Minibinder variants against SH3 domain-binding glutamic acid-rich-like protein 2-A

The target was SH3 domain-binding glutamic acid-rich-like protein 2-A.

Target sequence: MVIKVFLASSSSFVTIKKRQQEVLQFLEANRIEYEEVDITMLEEMRQWMYKNIPKDRLPGQGNPLPPQIFNDNAYCGDYESFFESKESNTVFLFLQLKARPAQKEL

Starting binder: PTAEEIIASELKLLEGYSIPWQIEYAKSNIRNAKMLIKEDKKASKKAKGNVKKKIARALSNYKMIISKKKKIVKILRAMQ

Folding the sequences together gives this model.
Amino acid sequence: MVIKVFLASSSSFVTIKKRQQEVLQFLEANRIEYEEVDITMLEEMRQWMYKNIPKDRLPGQGNPLPPQIFNDNAYCGDYESFFESKESNTVFLFLQLKARPAQKEL
Amino acid sequence: PTAEEIIASELKLLEGYSIPWQIEYAKSNIRNAKMLIKEDKKASKKAKGNVKKKIARALSNYKMIISKKKKIVKILRAMQ
């Protein structure tokens, strides 16, 4: 069970870059293991991401924008869903993880 | 990858969005990049050594991105 963050590591879109950094920094701070999946030059991985987001979670036009968060192959959500889960203190539920190991409060 | 290849890959991110939406997204990112340039210029005056060099590289990249996105906005407007 591995959290996968689909991202564009060389993005010139400032909004995307900041959102990606915020997700990764949170995972690091909480000692959550994850893999980056860089879709900048990997067309196959970009297409996989597009196909594996549930249709009712897709935008009304265009393609979903990074970052996109998966647990293995199960879709967790986009940046806005992640941000809301942080604000409601439900990030582990959002990531489909069991309660975090005992450690200091954050 | 080259800067042109990276930009082409990033433009693929916006495929399928309406032309007005693509224009506004690019303009919003230009505004954000300009804000970051102002902040990085202030940080550069206080920085030394490798940190200052990294800020200078970031400033150069933001300026290049703004220039290319302004050209893209002009092209997109002509398509409306």

All structures and outcomes here were computed by a structure prediction model rather than measured, so real binding may differ.

1. The first mutant carried L13Q, in helix 1 of the binder. The starting design, the incumbent at this point, could not be placed reliably on the target, so Leu13 had no assignable partners. The mutant was predicted to bind worse. It had no dependable placement either, so no contact explained the cost of trading a hydrocarbon side chain for an amide.

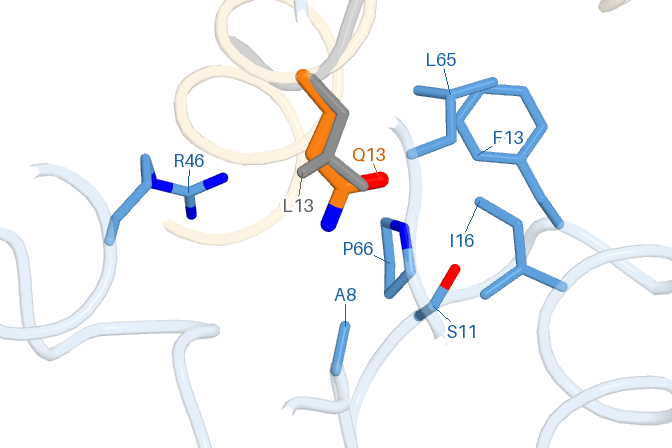
L13Q, with the old side chain in gray, the new one in orange, and target residues including Phe13, Leu65 and Pro66 in blue. In every panel, a dashed line is a polar contact in that particular model; the discussion ignores those that don't recur across predictions.

2. E15P put proline in the loop after helix 1, where the binder's Glu15 had no defined contacts. Predicted binding weakened, and the docking stayed uncertain. Proline restricts the backbone and removes its amide hydrogen, which may not have suited this loop.

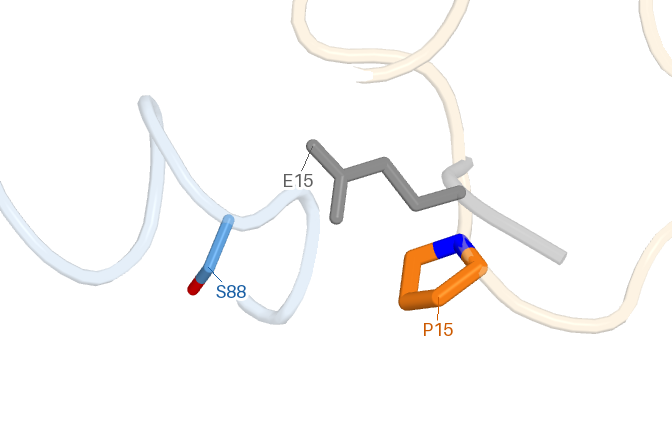
E15P with target Ser88, the old binder overlaid on the new pose.

3. L14K exchanged a helix 1 leucine, whose partners were unknown, for lysine. This mutant was predicted to bind more weakly than the incumbent. No trustworthy complex emerged, so a penalty for putting charge at a hydrophobic position was only a plausible guess.

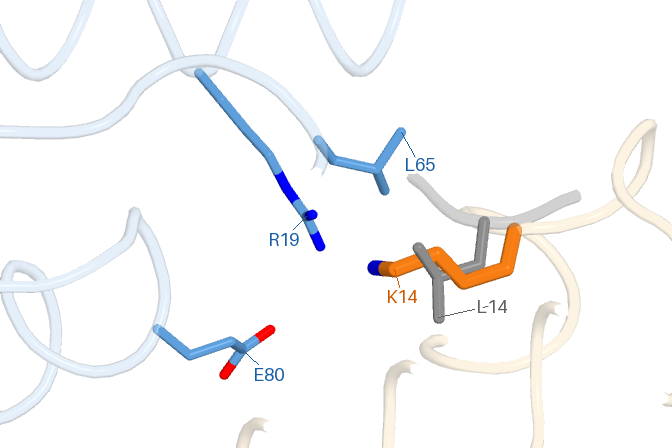
L14K with target Arg19, Leu65 and Glu80, the old binder superimposed on the new pose.

4. E10K reversed the charge of the binder's Glu10, another helix 1 residue without established contacts. The prediction was for worse binding. With the orientation still unresolved, the effects of lysine's charge and length could not be separated.

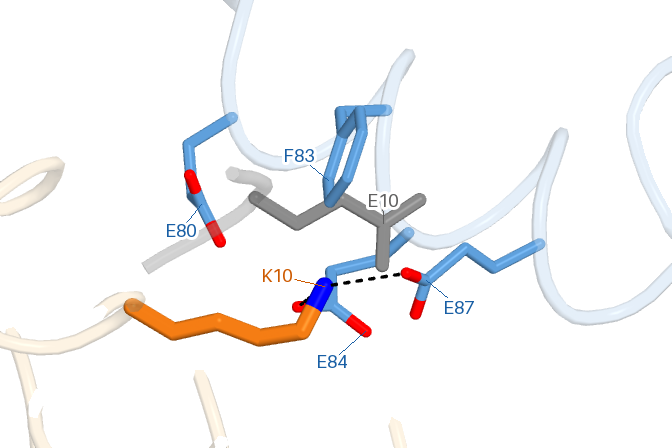
E10K with target Glu80, Phe83, Glu84 and Glu87, the old binder laid over the new pose.

5. Y17L replaced the binder's loop residue Tyr17, whose partners were likewise undefined, with a branched aliphatic side chain. The mutant was predicted to bind worse. Its position on the target remained doubtful and offered no structural explanation.

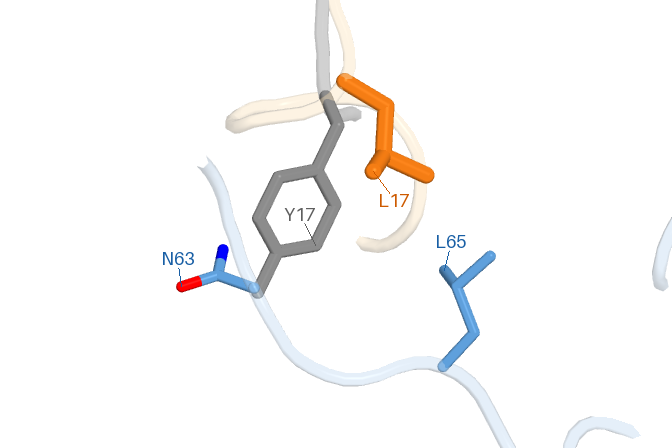
Y17L with target Asn63 and Leu65, the old binder overlaid on the new pose.

6. In helix 2, W21E substituted an acid for the binder's bulky Trp21, which had no assignable contacts. Weaker binding was predicted. The complex was again uncertain, and either the lost ring or the added charge could have been responsible.

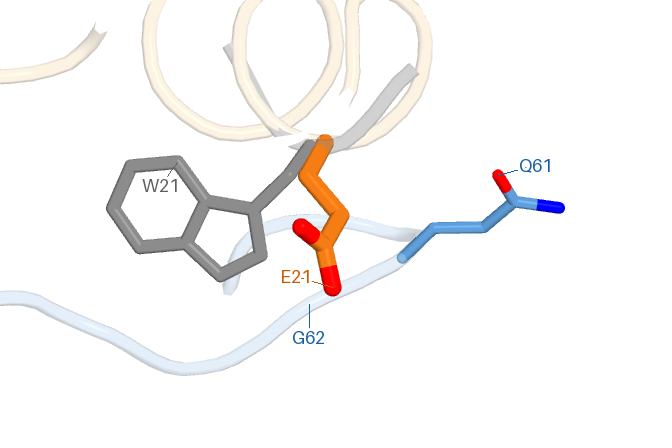
W21E with target Gln61 and Gly62, the old binder superimposed on the new pose.

7. Y17R returned to the binder's Tyr17, still without known partners, and introduced a long, basic side chain. Predicted binding was about the same, and the incumbent stayed. Arg17 could be located, however, lying against target Gly62 and Leu65 and hydrogen bonding to the backbone of target Asn63. Those contacts brought no evident advantage.

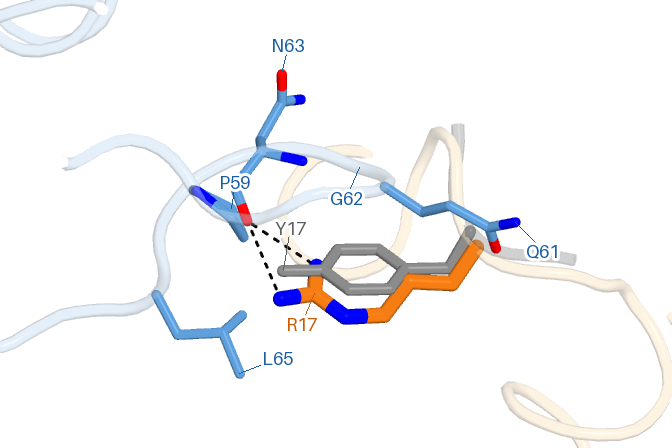
Y17R with target Gln61, Gly62, Asn63 and Leu65.

8. K12M removed the charge from the binder's Lys12, a helix 1 residue with undetermined contacts, while keeping a long side chain. The mutant was predicted to bind about as well as the incumbent and was not kept. It still lacked a reliable placement.

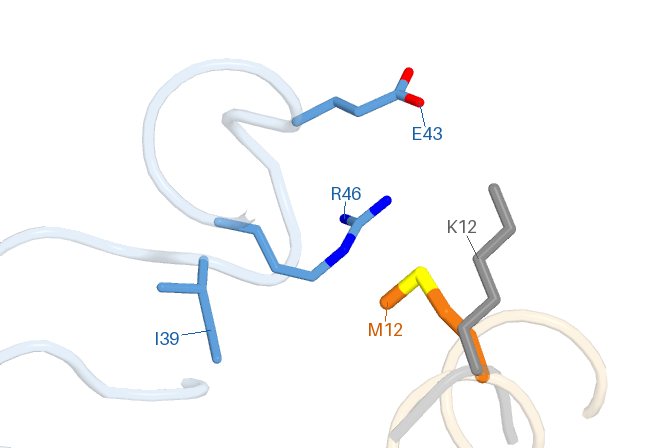
K12M with target Ile39, Glu43 and Arg46.

9. Y17F removed only the hydroxyl from the binder's Tyr17, whose surroundings in the incumbent remained uncertain. This made essentially no difference to predicted binding, and tyrosine stayed. No contacts could be assigned, but the hydroxyl appeared dispensable in this background.

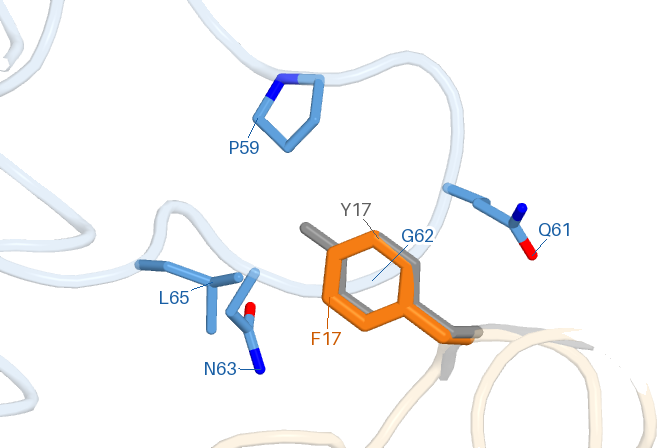
Y17F with target Pro59, Gln61, Asn63 and Leu65.

10. A33Y put a large aromatic ring on helix 2 in place of the binder's Ala33, which had no defined partners. Predicted binding held level, so the incumbent remained. The docking was still too uncertain to say whether the ring reached the target.

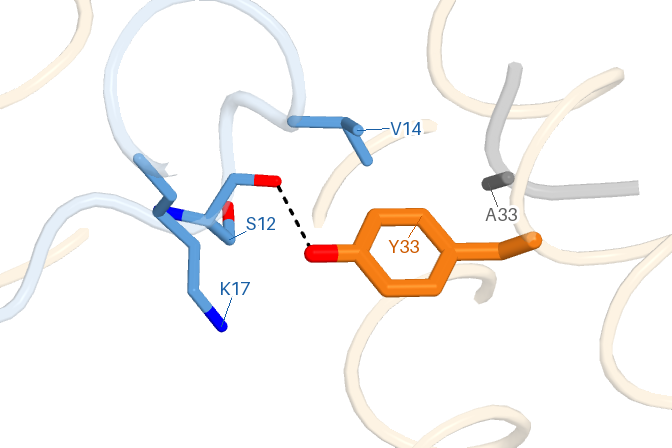
A33Y with target Ser12, Val14 and Lys17.

11. E10D shortened the binder's Glu10, still without established contacts, by one methylene. The mutant was predicted to bind far more tightly and became the incumbent. In a now well-defined complex, Asp10 hydrogen bonded to target Ser11 and Ser12, including the Ser12 backbone, and rested against target Ser11 and Phe13. A carboxylate is a good acceptor for the hydroxyls and backbone amides of a serine-rich loop. Since glutamate carried the same charge and lysine had fared worse, the site probably favored an acid with a short reach.

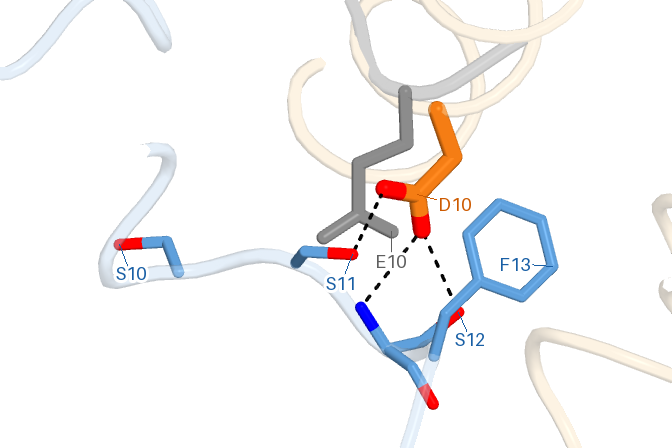
E10D with target Ser10, Ser11, Ser12 and Phe13.

12. N32L changed a helix 2 asparagine that only grazed target Val14 and Thr15. Tighter binding was predicted, and the replacement was carried forward alongside E10D. Leu32 settled against target Val14, whose nonpolar side chain was probably better matched by leucine than by a similarly sized amide.

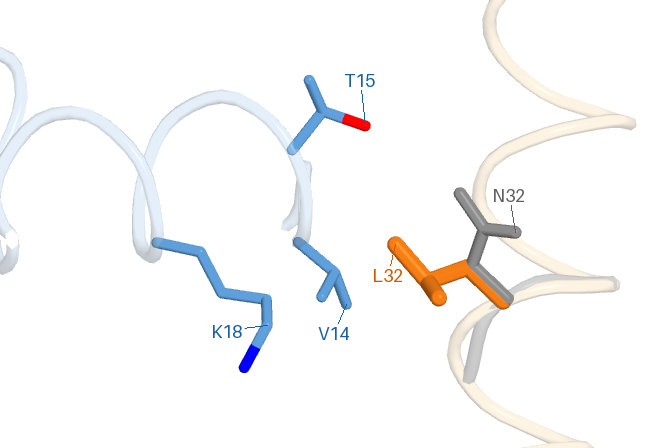
N32L with target Val14, Thr15 and Lys18.

13. A33R lengthened the neighboring binder residue, Ala33, which made marginal contact with target Val14. This mutant was predicted to bind worse, although Arg33 made fuller contact with that valine. Bringing a charge against a nonpolar surface may have cost more than the contact returned. Bulk alone was a less convincing reason, since tyrosine had been neutral here, albeit in the starting background.

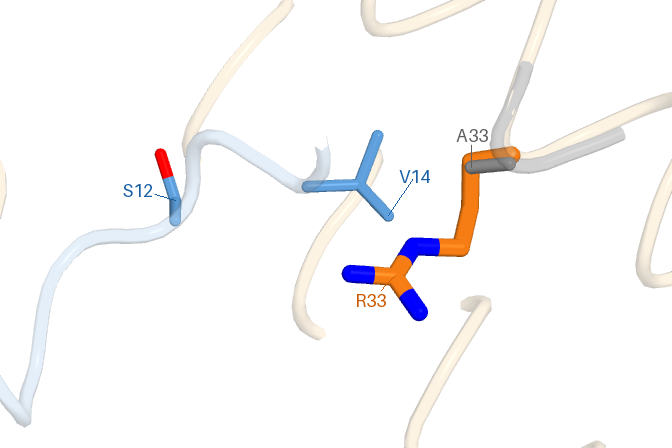
A33R with target Ser12 and Val14.

14. Y17T shrank the binder's Tyr17, which now lay along target Gln61, Gly62 and Asn63 and hydrogen bonded to the Asn63 backbone. Predicted binding was little changed, and the incumbent stood. Thr17 touched only target Gln61, and binder Ser9 and Glu15 lost their hydrogen bonds to the target. Meanwhile, the backbone of binder Lys12 gained one to target Asn63, binder Leu13 met target Phe13, and binder Trp21 met target Gln61. The gains and losses may have roughly cancelled.

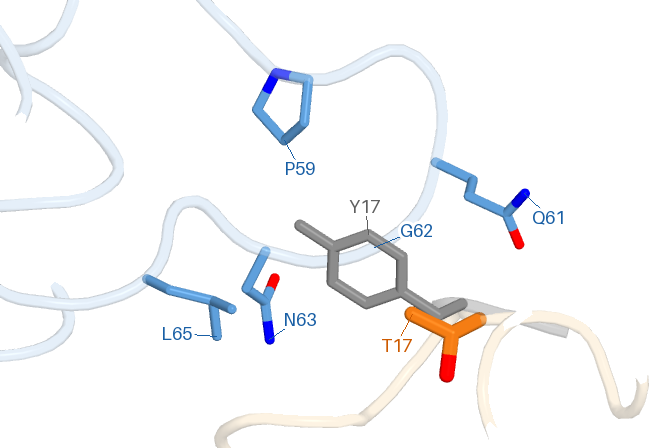
Y17T with target Gln61, Gly62, Asn63 and Leu65.

15. Y25L replaced a helix 2 tyrosine that contacted target Phe13 and Leu65. The mutant was predicted to bind far more weakly. Leu25 still reached target Phe13 but not Leu65, which binder Tyr17 touched instead, and binder Lys69 lost its hydrogen bond to the target Ser12 backbone. Hydrophobic character alone was apparently insufficient: the long, flat tyrosine probably spanned two target loops in a way leucine could not.

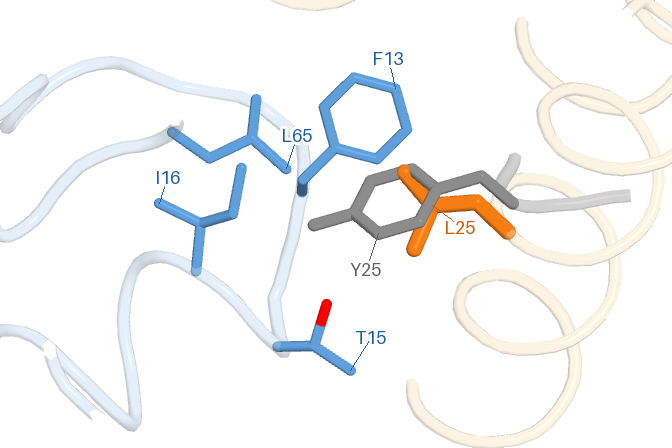
Y25L with target Phe13, Thr15, Ile16 and Leu65.

16. G16K added a side chain to the binder's loop at Gly16, which shared a backbone-to-backbone hydrogen bond with target Gly62. Much worse binding was predicted. Lys16 leaned on target Gly62 and Asn63, but that hydrogen bond disappeared and the binder shifted. The backbones of binder Glu15 and Ser18 also lost their bonds to the target, and binder Lys12 left target Arg46. Glycine's small size and conformational freedom probably allowed a close approach that lysine obstructed.

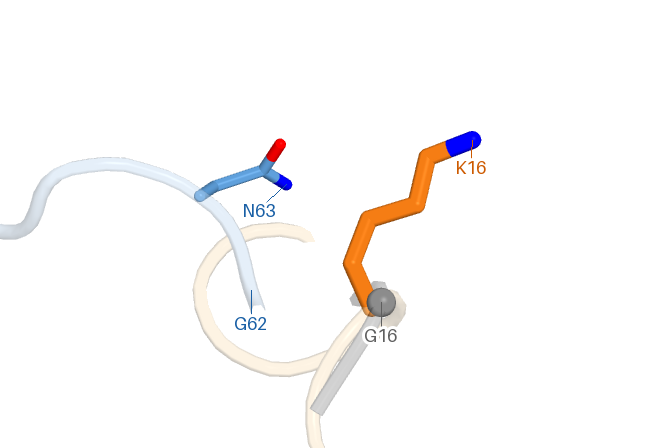
G16K with target Gly62 and Asn63.

17. W21S cut back the helix 2 tryptophan, which only brushed target Gln61 and Leu65. The mutant was predicted to bind about equally well and was not retained. Ser21 made no persistent target contact, and binder Glu15, Gly16 and Ser18 lost their backbone hydrogen bonds to the target. The indole thus seemed dispensable, hinting that charge had been the trouble with W21E. The result also suggested that broken loop hydrogen bonds alone did not explain the G16K penalty.

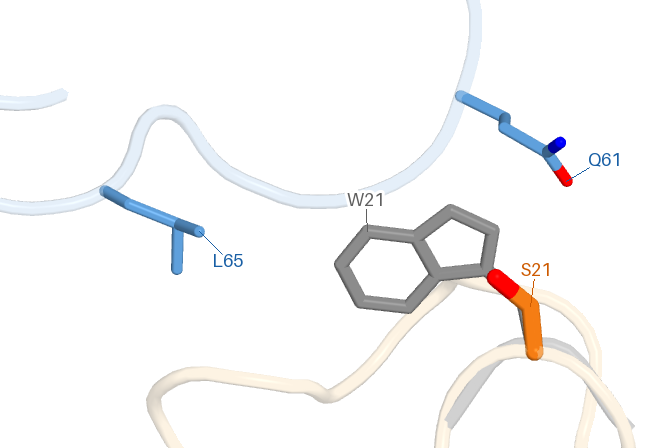
W21S with target Gln61 and Leu65.

18. In helix 3, I65A trimmed an isoleucine that sat against target Ser12. Predicted to bind better, this mutant became the incumbent. Ala65 still touched the same serine, so the contacts gave no clear reason. A methyl group may have fitted more comfortably beside the loop held by binder Asp10, and alanine also favors helix formation.

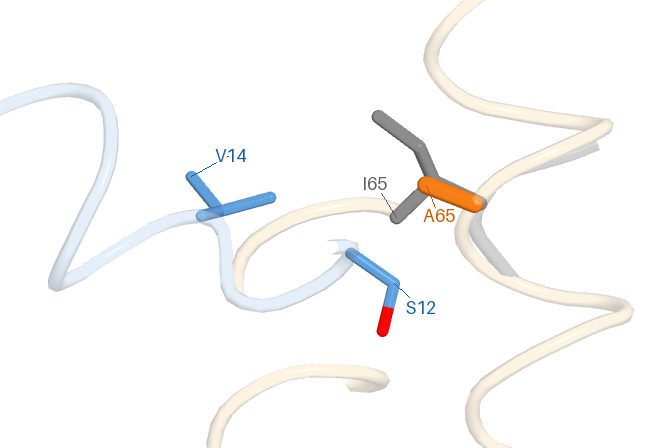
I65A with target Ser12 and Val14.

19. Y62Q altered a helix 3 tyrosine in glancing contact with target Val14 and Lys18. Predicted binding was neither appreciably better nor worse, and the incumbent was kept. Gln62 retained only a light touch on target Val14, consistent with a peripheral position.

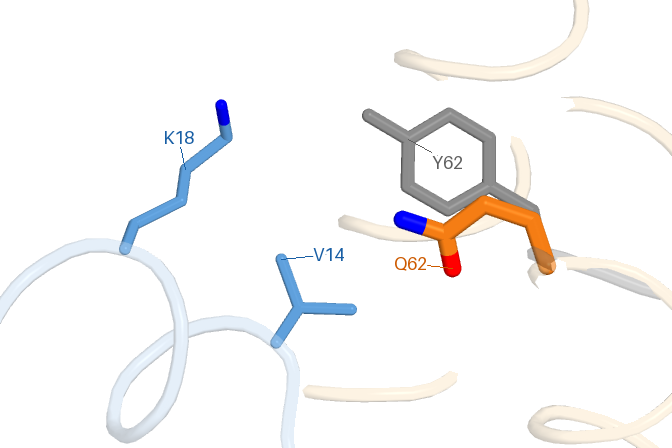
Y62Q with target Val14 and Lys18.

The best design overall combined E10D, N32L and I65A. It was predicted to bind far more tightly than the start, with a confidently modelled interface.

Final binder: PTAEEIIASDLKLLEGYSIPWQIEYAKSNIRLAKMLIKEDKKASKKAKGNVKKKIARALSNYKMAISKKKKIVKILRAMQ

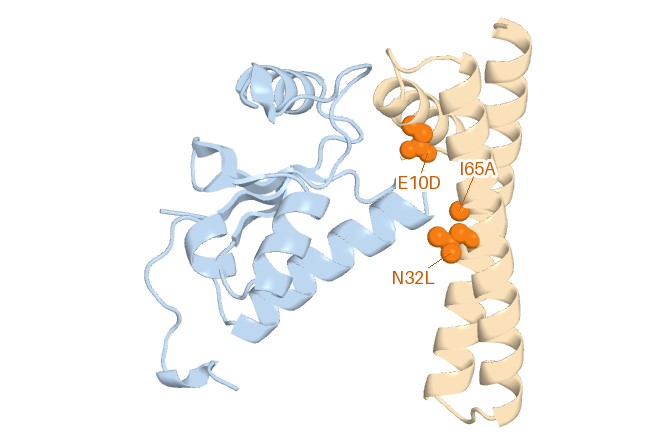
The final complex, with the target in pale blue, the binder in pale orange, and side chains that differ from the start as orange spheres.

The predictions favored a binder fitted closely around the target's Ser11 to Val14 stretch. On the binder, that meant a short acid at position 10 for the serines, a small residue at 65 beside target Ser12, and a hydrophobic side chain at 32 against target Val14. Binder position 25 favored tyrosine, whose ring reached both target Phe13 and Leu65. Binder Leu14, Asn29, Lys69 and Ile72 also surrounded target Phe13 in the final model, while binder Leu13 met target Pro66, which may explain why both leucines were preferred to polar replacements. Facing target Gly62, the binder's loop favored glycine at 16.

Binder positions 12, 17, 21 and 62 each tolerated some change, although leucine at 17 and glutamate at 21 were unfavorable in the starting background. The predictions also argued against lysine at 10 or 14, glutamine at 13, proline at 15 and arginine at 33, and most strongly against lysine at 16 or leucine in place of Tyr25.